The target is a nuclear transport factor 2 family protein from Nocardiaceae, or possibly one domain of it. The binding site takes in a helix, the strand beside it and a stretch near the C-terminus.

Target sequence: MIGGDDWSEVQHLQAQFGRALDTGDFEALREIFTADVEYTSGGSTKSGIDALVASFIGRASAPRTTRHLPGPPVVVAHTGDAIDTVLTCVAWAAHSEPVAQAAEVYMVADFHDTYRRTPEGWRISARRIVPVLRNAALAPRPVGAPT

Starting sequence of the 65-residue minibinder: MPVISWKEMYKVFMSNFAESIPDELIVAKENGELEKEWEEYIKEQRPIRLKAYIEALKKNGFIIK

The two are predicted to dock like this:
Amino acid sequence: MIGGDDWSEVQHLQAQFGRALDTGDFEALREIFTADVEYTSGGSTKSGIDALVASFIGRASAPRTTRHLPGPPVVVAHTGDAIDTVLTCVAWAAHSEPVAQAAEVYMVADFHDTYRRTPEGWRISARRIVPVLRNAALAPRPVGAPT
Amino acid sequence: MPVISWKEMYKVFMSNFAESIPDELIVAKENGELEKEWEEYIKEQRPIRLKAYIEALKKNGFIIK
């Protein structure tokens, strides 16, 4: 069982992640993840925060509206300086500007996360995303892709 | 000022590009079909997408070295 302050910080980081993606504020990810983060999704791993930010920039083709709704994490292991969790995140999307008339669930995925304690607080140092439900028609469109 | 090497940038680009290939082309290629259509899709789309990606990174303050 992790302490209540650590629990609150972990939950806040997850909320901040959802906000960063939903507002397109990808620089905010530098306050959420460690500089050396290992981020695995879709069979590929981005190593380091600059590669992660560059990846999200390349997938941010408009128009698209999302809301990422992370569930509470389940702590599966912890030490004084590391926390391992699993949570389920539900992402709603539409390829239109807000207010989107017909938004649907784009993805339900399990996030397998490791947090590290840093001088600035907890940060996510590893994430492995395991999709459970996915609607490919609502996936992010890469920049330069046909509309 | 975020900095990314050309090699790292291209690796991220190719990962994003691979994720965007239409499912029907992926399945056909895995079955040994539509090899010509696959090659033509890649040949046509890669340079267009790469240019757009480089422009997006620069617009967001990245330096590519």

The target's helix runs through D50, A54, S55, I57 and R59, the strand carries S44 and K46, and the C-terminal stretch spans R134 to P146. All structures here are computed, and every binding outcome comes from a prediction about the interface, not a measurement.

Mutations are always in the binder. Each variant is made from, and compared with, the parent sequence, meaning the best design so far.

Q: What does E19D, in the binder's first helix, do?

A: Predicted binding is essentially unchanged. E19 only grazes the target around S44, K46 and R59, and the shorter aspartate makes no lasting contact, so little seems to be lost. The parent sequence stays.

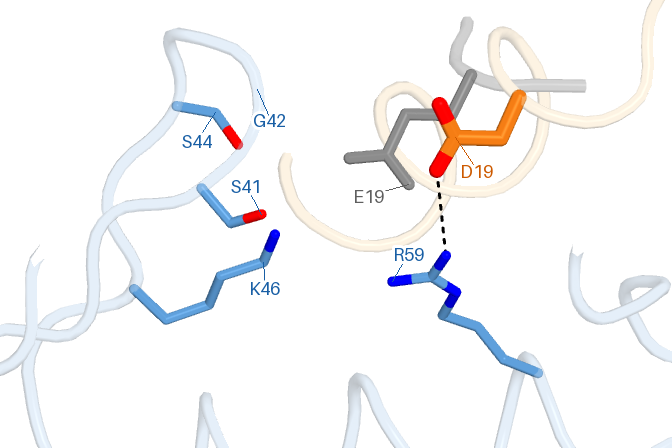
E19D near target S44, K46 and R59, with the old side chain gray, the new one orange and target residues blue. Only one of the repeated predictions is pictured each time, with dashes for its possible hydrogen bonds; some don't hold up in repeat predictions, and the text doesn't count them.

Q: What about E19K together with A52R, in the second helix?

A: This variant is less likely to bind, by the model, and is dropped. K19 brings positive charge close to target K46 and R59. R52 trades packing on target V143 for packing and a backbone hydrogen bond at G144, and binder Y53 also loses V143. Repulsion is a plausible cause, but either mutation could be responsible.

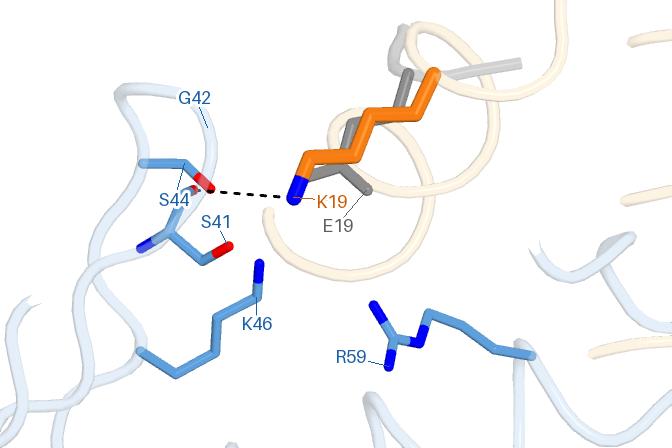
E19K with target S44, K46 and R59.

Q: How does the second helix take A52V and L57I?

A: Predicted binding stays about level, and neither is kept. V52 retains target V143 and adds G144, while the new isoleucine sits against target A54 and I57 as leucine did. Both remain aliphatic, which probably suits these nonpolar surfaces.

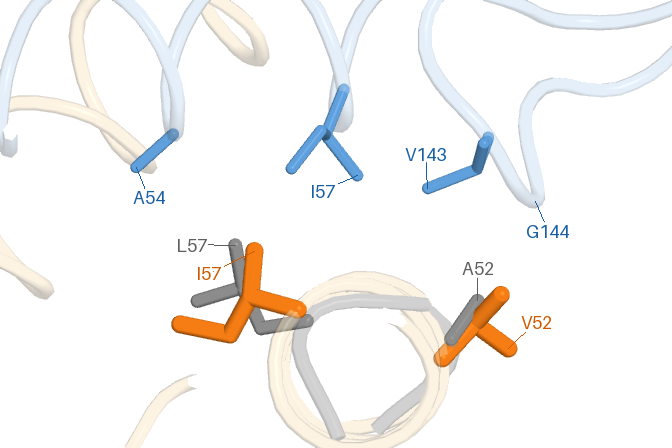
L57I and A52V with target A54, I57, V143 and G144.

Q: What follows from V3Y, in the N-terminal strand, with Y53Q, in the second helix?

A: The model finds little difference, so the parent sequence stands. Either residue at position 3 only brushes target D50. Y53 packs against target A54, G58 and V143 and hydrogen bonds to the A54 backbone, whereas glutamine merely skims G58 and V143. The contacts do not explain why this loss is tolerated.

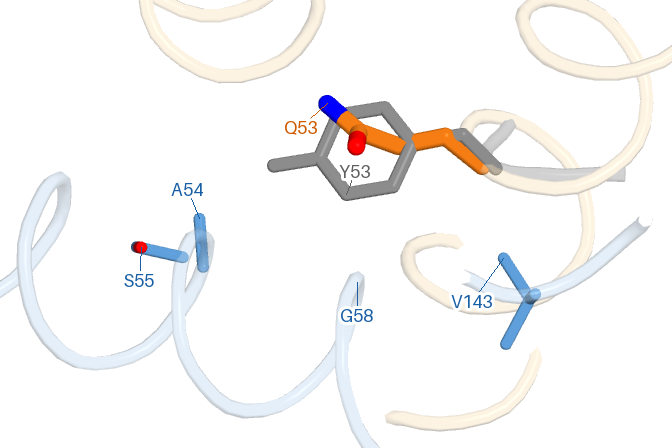
Y53Q with target A54, G58 and V143.

Q: What is the effect of N16D, in the first helix?

A: Predicted binding is improved, and N16D is carried forward. Asparagine hydrogen bonds to the side chain and backbone of target S55 and rests on R59. Aspartate keeps a hydrogen bond to S55 and forms a salt bridge with target K46. A negative charge in this basic patch likely outweighs the contacts given up.

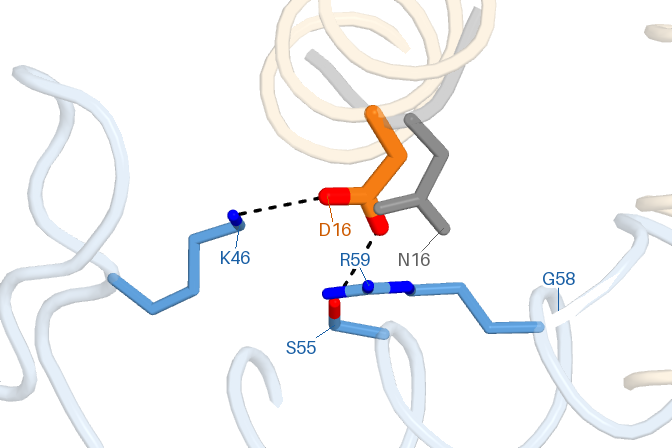
N16D with target K46, S55 and R59.

Q: How does F62W, in the C-terminal loop, fare?

A: The variant is more likely to bind, by the model, and becomes the parent sequence. Phenylalanine lies on target V53, A54 and I57. Tryptophan covers these, reaches D50 and hydrogen bonds to target E27. Its larger ring and its NH donor both appear to suit a hydrophobic patch with an acidic rim.

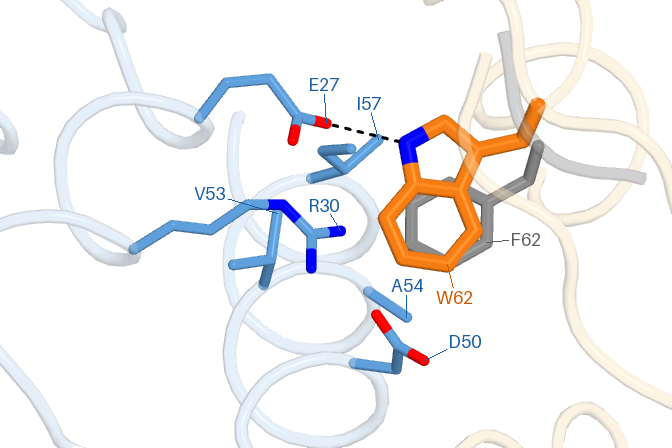
F62W with target E27, D50, V53, A54 and I57.

Q: What happens with S15G in the first helix and L57F in the second?

A: Predicted binding is sharply reduced, and the pair is discarded. Glycine loses the serine's hydrogen bond to target S44 and may loosen the helix. F57 keeps target A54 but shifts from I57 to G58, and binder R49 loses target G144 and A145. This variant cannot apportion the damage.

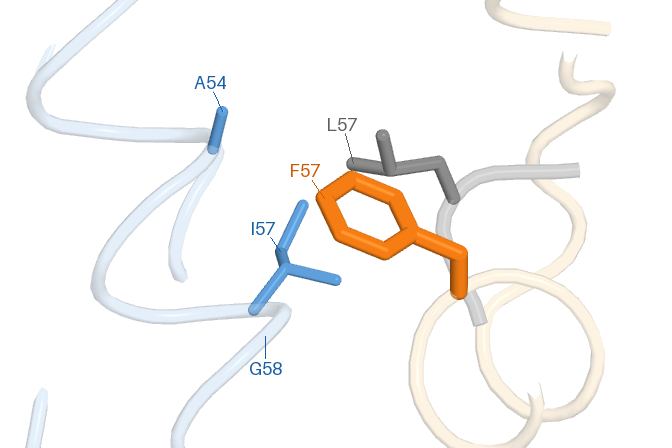
L57F with target A54, I57 and G58.

Q: What if D16N restores the original asparagine?

A: Predicted binding is reduced, so D16 stays. N16 regains its earlier contacts with target S55 and R59 but gives up the salt bridge to K46. Binder E19 pairs with that lysine instead, apparently without compensating, which supports placing the charge at position 16.

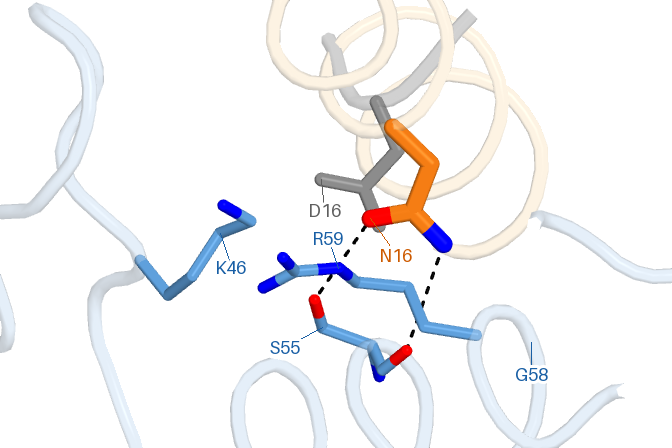
D16N with target K46, S55 and R59.

Q: What comes of combining E19H with A52L?

A: The model makes this variant less likely to bind, and it is set aside. H19 packs on target G42, as E19 does in this parent sequence, and adds a hydrogen bond to its backbone. L52 keeps target V143, while binder V12 loses target K46. Removing an acid near the basic patch or adding bulk at 52 could be the cost.

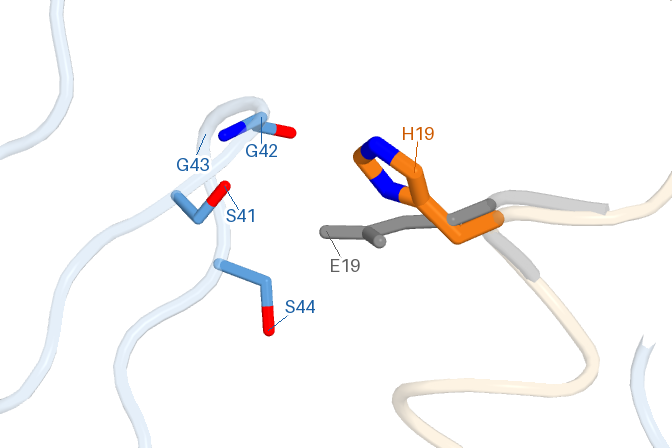
E19H with target S41, G42 and S44.

Q: How do E8L and S20A, both in the first helix, perform?

A: Predicted binding is improved, and both enter the parent sequence. L8, like the glutamate, hardly touches target A51. A20 settles against target P142, which serine only grazed, and binder D23 gains a salt bridge to target R134 and packing on A136. Alanine favors helices and suits a proline's nonpolar face, but neither mutation can be credited alone.

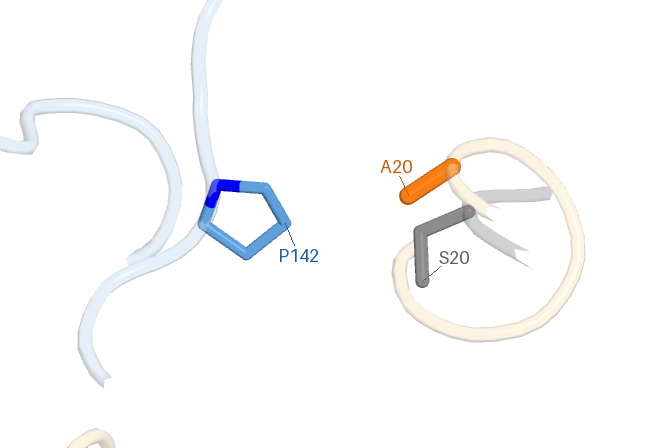
S20A with target P142.

Q: What does V27K do, farther along the first helix?

A: By the model, the variant is much less likely to bind, and it is rejected. V27 packs against target A136 and A137, whereas lysine finds no stable partner. Binder D23 and I26 also lose A136, and the salt bridge to target R134 breaks. A long, charged side chain seems to unseat this whole patch.

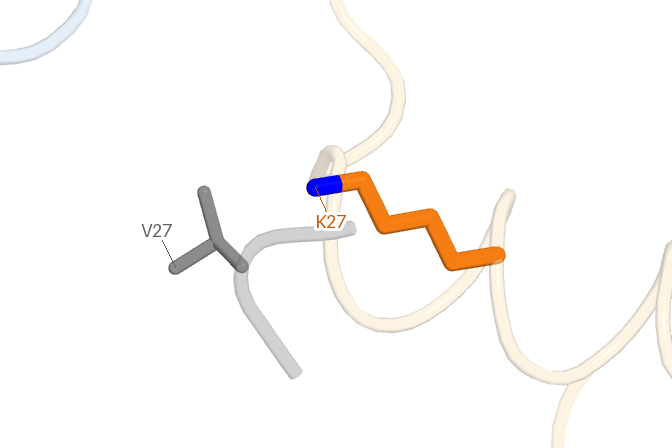
V27K, with the old binder laid onto the new pose and no target residue close enough to draw.

Q: What about L25F in the first helix with Y53F in the second?

A: Predicted binding is reduced, and neither is retained. Position 25 makes no steady target contact either way. F53 still lies on target A54 and G58 but lacks the hydroxyl for the backbone hydrogen bond, and binder D23 loses target R134 and A136. The earlier Y53Q variant lost that hydrogen bond without a penalty, so it is a doubtful explanation, and L25F may contribute.

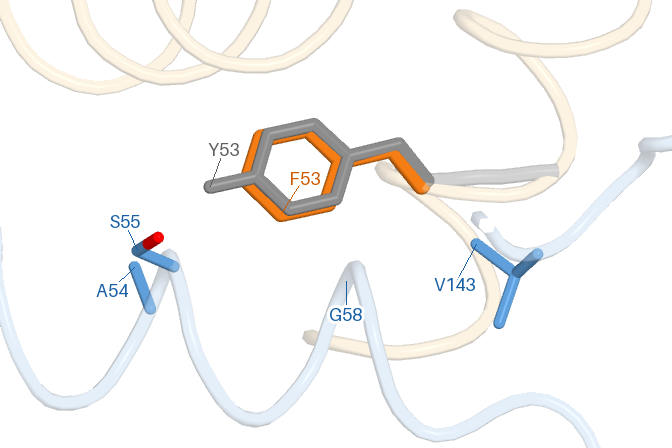
Y53F with target A54, S55 and G58.

Q: What is the result of N31K, late in the first helix?

A: The variant is about as likely to bind as the parent sequence, by the model, and is not adopted. Neither side chain holds a contact with the target, which probably lets this position accept a charge.

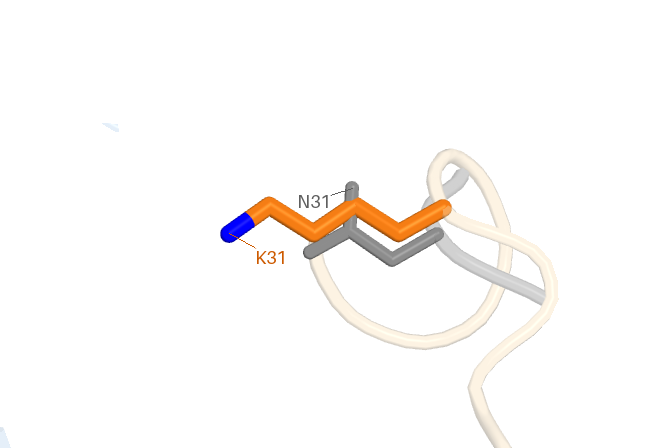
N31K, with no target residue close enough to draw.

Q: How does the N-terminal strand respond to V3I?

A: Predicted binding hardly moves, and V3 stays. Isoleucine is a similar branched, nonpolar residue and, like valine, only brushes target D50.

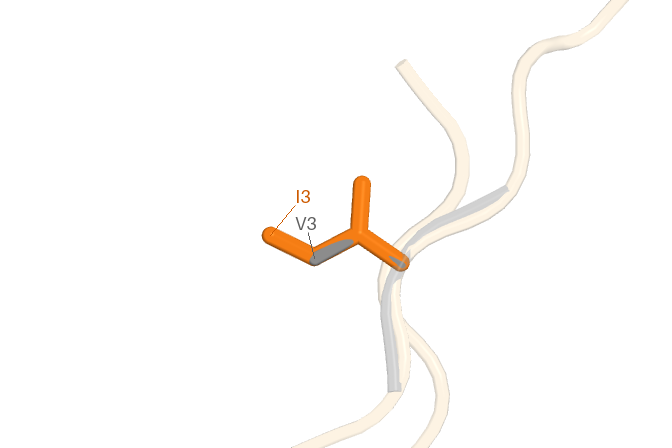
V3I, with no target residue close enough to draw.

Q: What if W62F returns phenylalanine to the loop?

A: Predicted binding falls steeply, so W62 remains. Phenylalanine keeps target V53, A54 and I57 but loses D50 and the hydrogen bond to E27. Farther away, binder D23 and I26 lose target A136, and V27 loses A137, suggesting that tryptophan helps hold the whole pose.

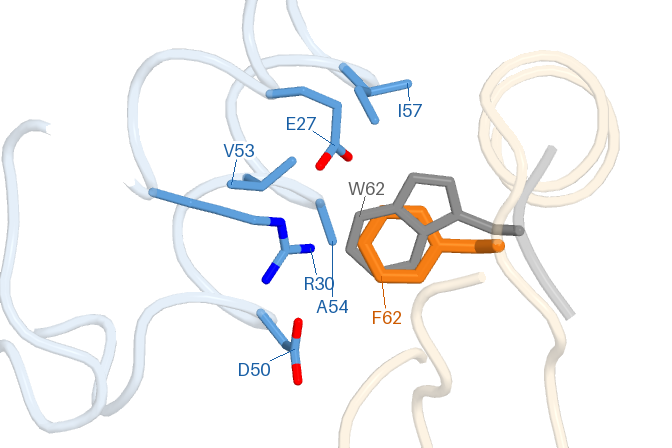
W62F with target E27, D50, V53, A54 and I57.

Q: What does V3K do in the N-terminal strand?

A: The variant is far less likely to bind, by the model, and is dropped. Lysine only grazes target D50 and forms no salt bridge, so local contacts do not explain the result. Binder D23 and I26 lose their hold around target R134 and A136. Since variants with isoleucine or tyrosine here held level, a charge may disturb the binder's own packing.

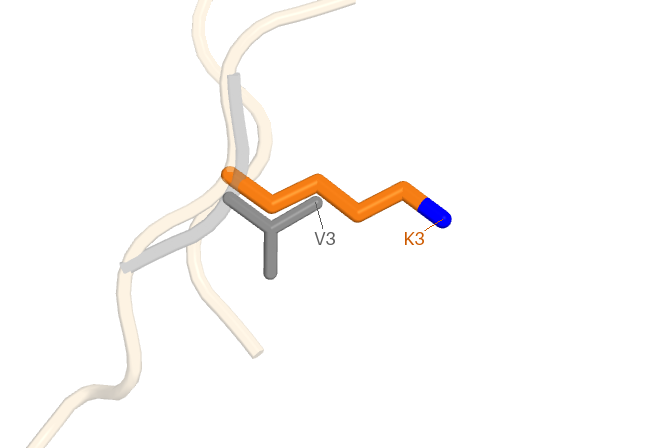
V3K, with no target residue close enough to draw.

Q: How does D23E, in the first helix, compare?

A: Predicted binding is reduced, and D23 is kept. Glutamate preserves the salt bridge to target R134, but both it and binder I26 lose packing on A136. The shorter acid probably lets the helix sit closer.

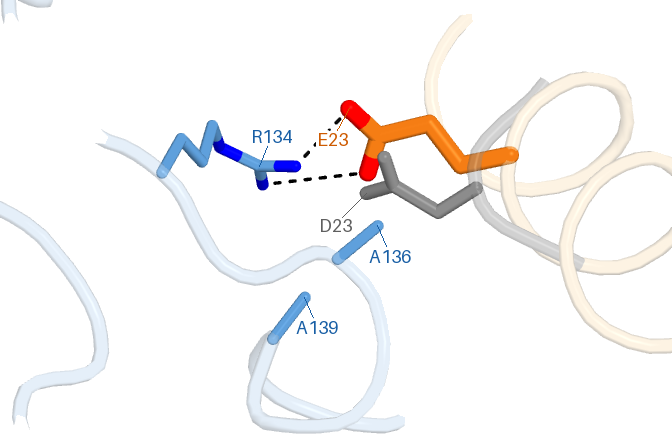
D23E with target R134, A136 and A139.

Q: What does L57F do on its own?

A: Predicted binding is greatly reduced, and leucine stays. F57 keeps target A54 and I57 and adds G58, and binder S15 and D16 gain polar contacts. However, binder A20 loses target P142, and D23 loses R134 and A136. The bulky ring seems to shift the binder, and it may account for much of the earlier drop alongside S15G.

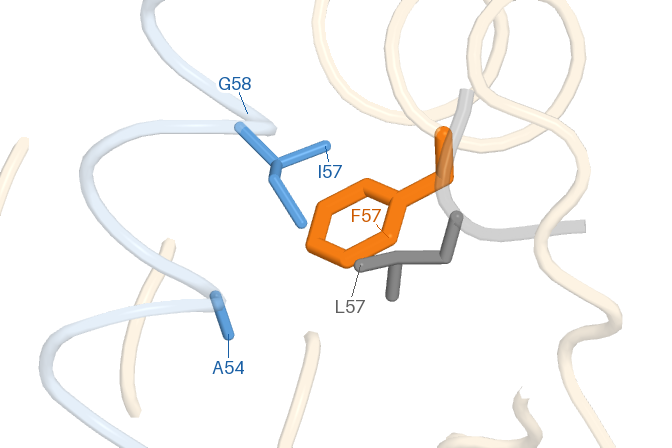
L57F with target A54, I57 and G58.

Q: What is the effect of A52S, in the second helix?

A: The model rates this variant much less likely to bind, and it is not kept. Serine still touches target V143, but binder D16, A20 and D23 lose contacts with target R59, P142 and R134, respectively. A hydroxyl may sit poorly against valine or weaken the helix, though the local contact does not explain so large a fall.

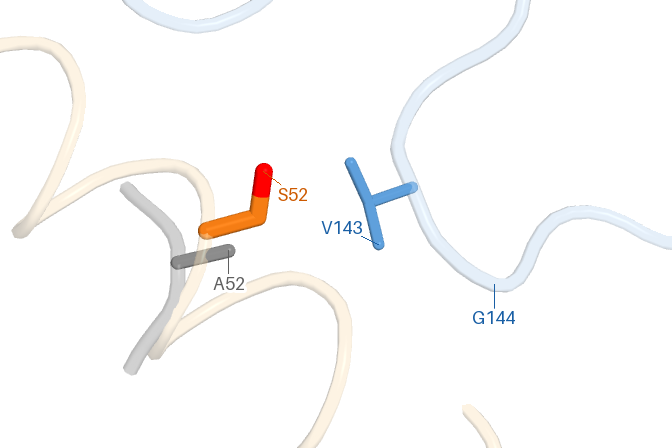
A52S with target V143 and G144.

The best design overall carries E8L, N16D, S20A and F62W, and its predicted binding is greatly improved over the start, with a confidently modelled interface.

Final sequence: MPVISWKLMYKVFMSDFAEAIPDELIVAKENGELEKEWEEYIKEQRPIRLKAYIEALKKNGWIIK

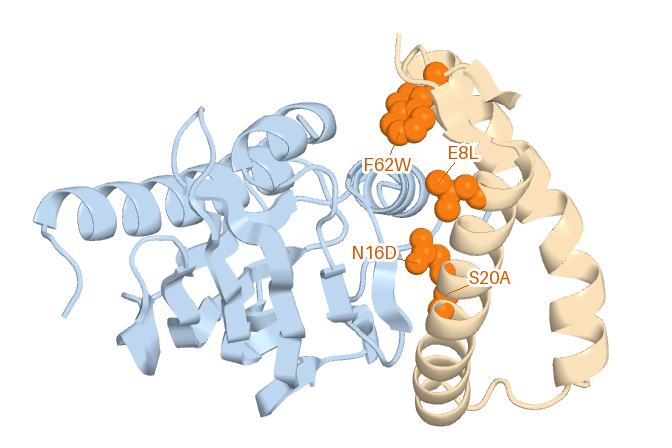
The final complex, with the target pale blue, the binder pale orange and side chains that differ from the start shown as orange spheres.

Against the target's helix, the predictions favor tryptophan at binder position 62, covering the hydrophobic patch and hydrogen bonding to target E27, and an aliphatic residue at 57. Binder V12, Y53 and N60 complete this surface, although Y53 appears replaceable in at least one setting. The basic patch at target K46 and R59 favors aspartate at binder position 16, with S15 and E19 hydrogen bonding to target S44 nearby.

Along the target's C-terminal stretch, the predictions favor a short acid at binder position 23 for target R134, and nonpolar residues at 26 and 27 for target A136 and A137. Small nonpolar side chains at binder positions 20, 52 and 56 suit target P142 and V143.

The predictions disfavor phenylalanine at binder position 57 or 62, lysine at 3 or 27, asparagine at 16, glutamate at 23 and serine at 52. With less certainty, they also argue against replacing the acid at 19 with lysine or histidine, or placing a large residue at 52.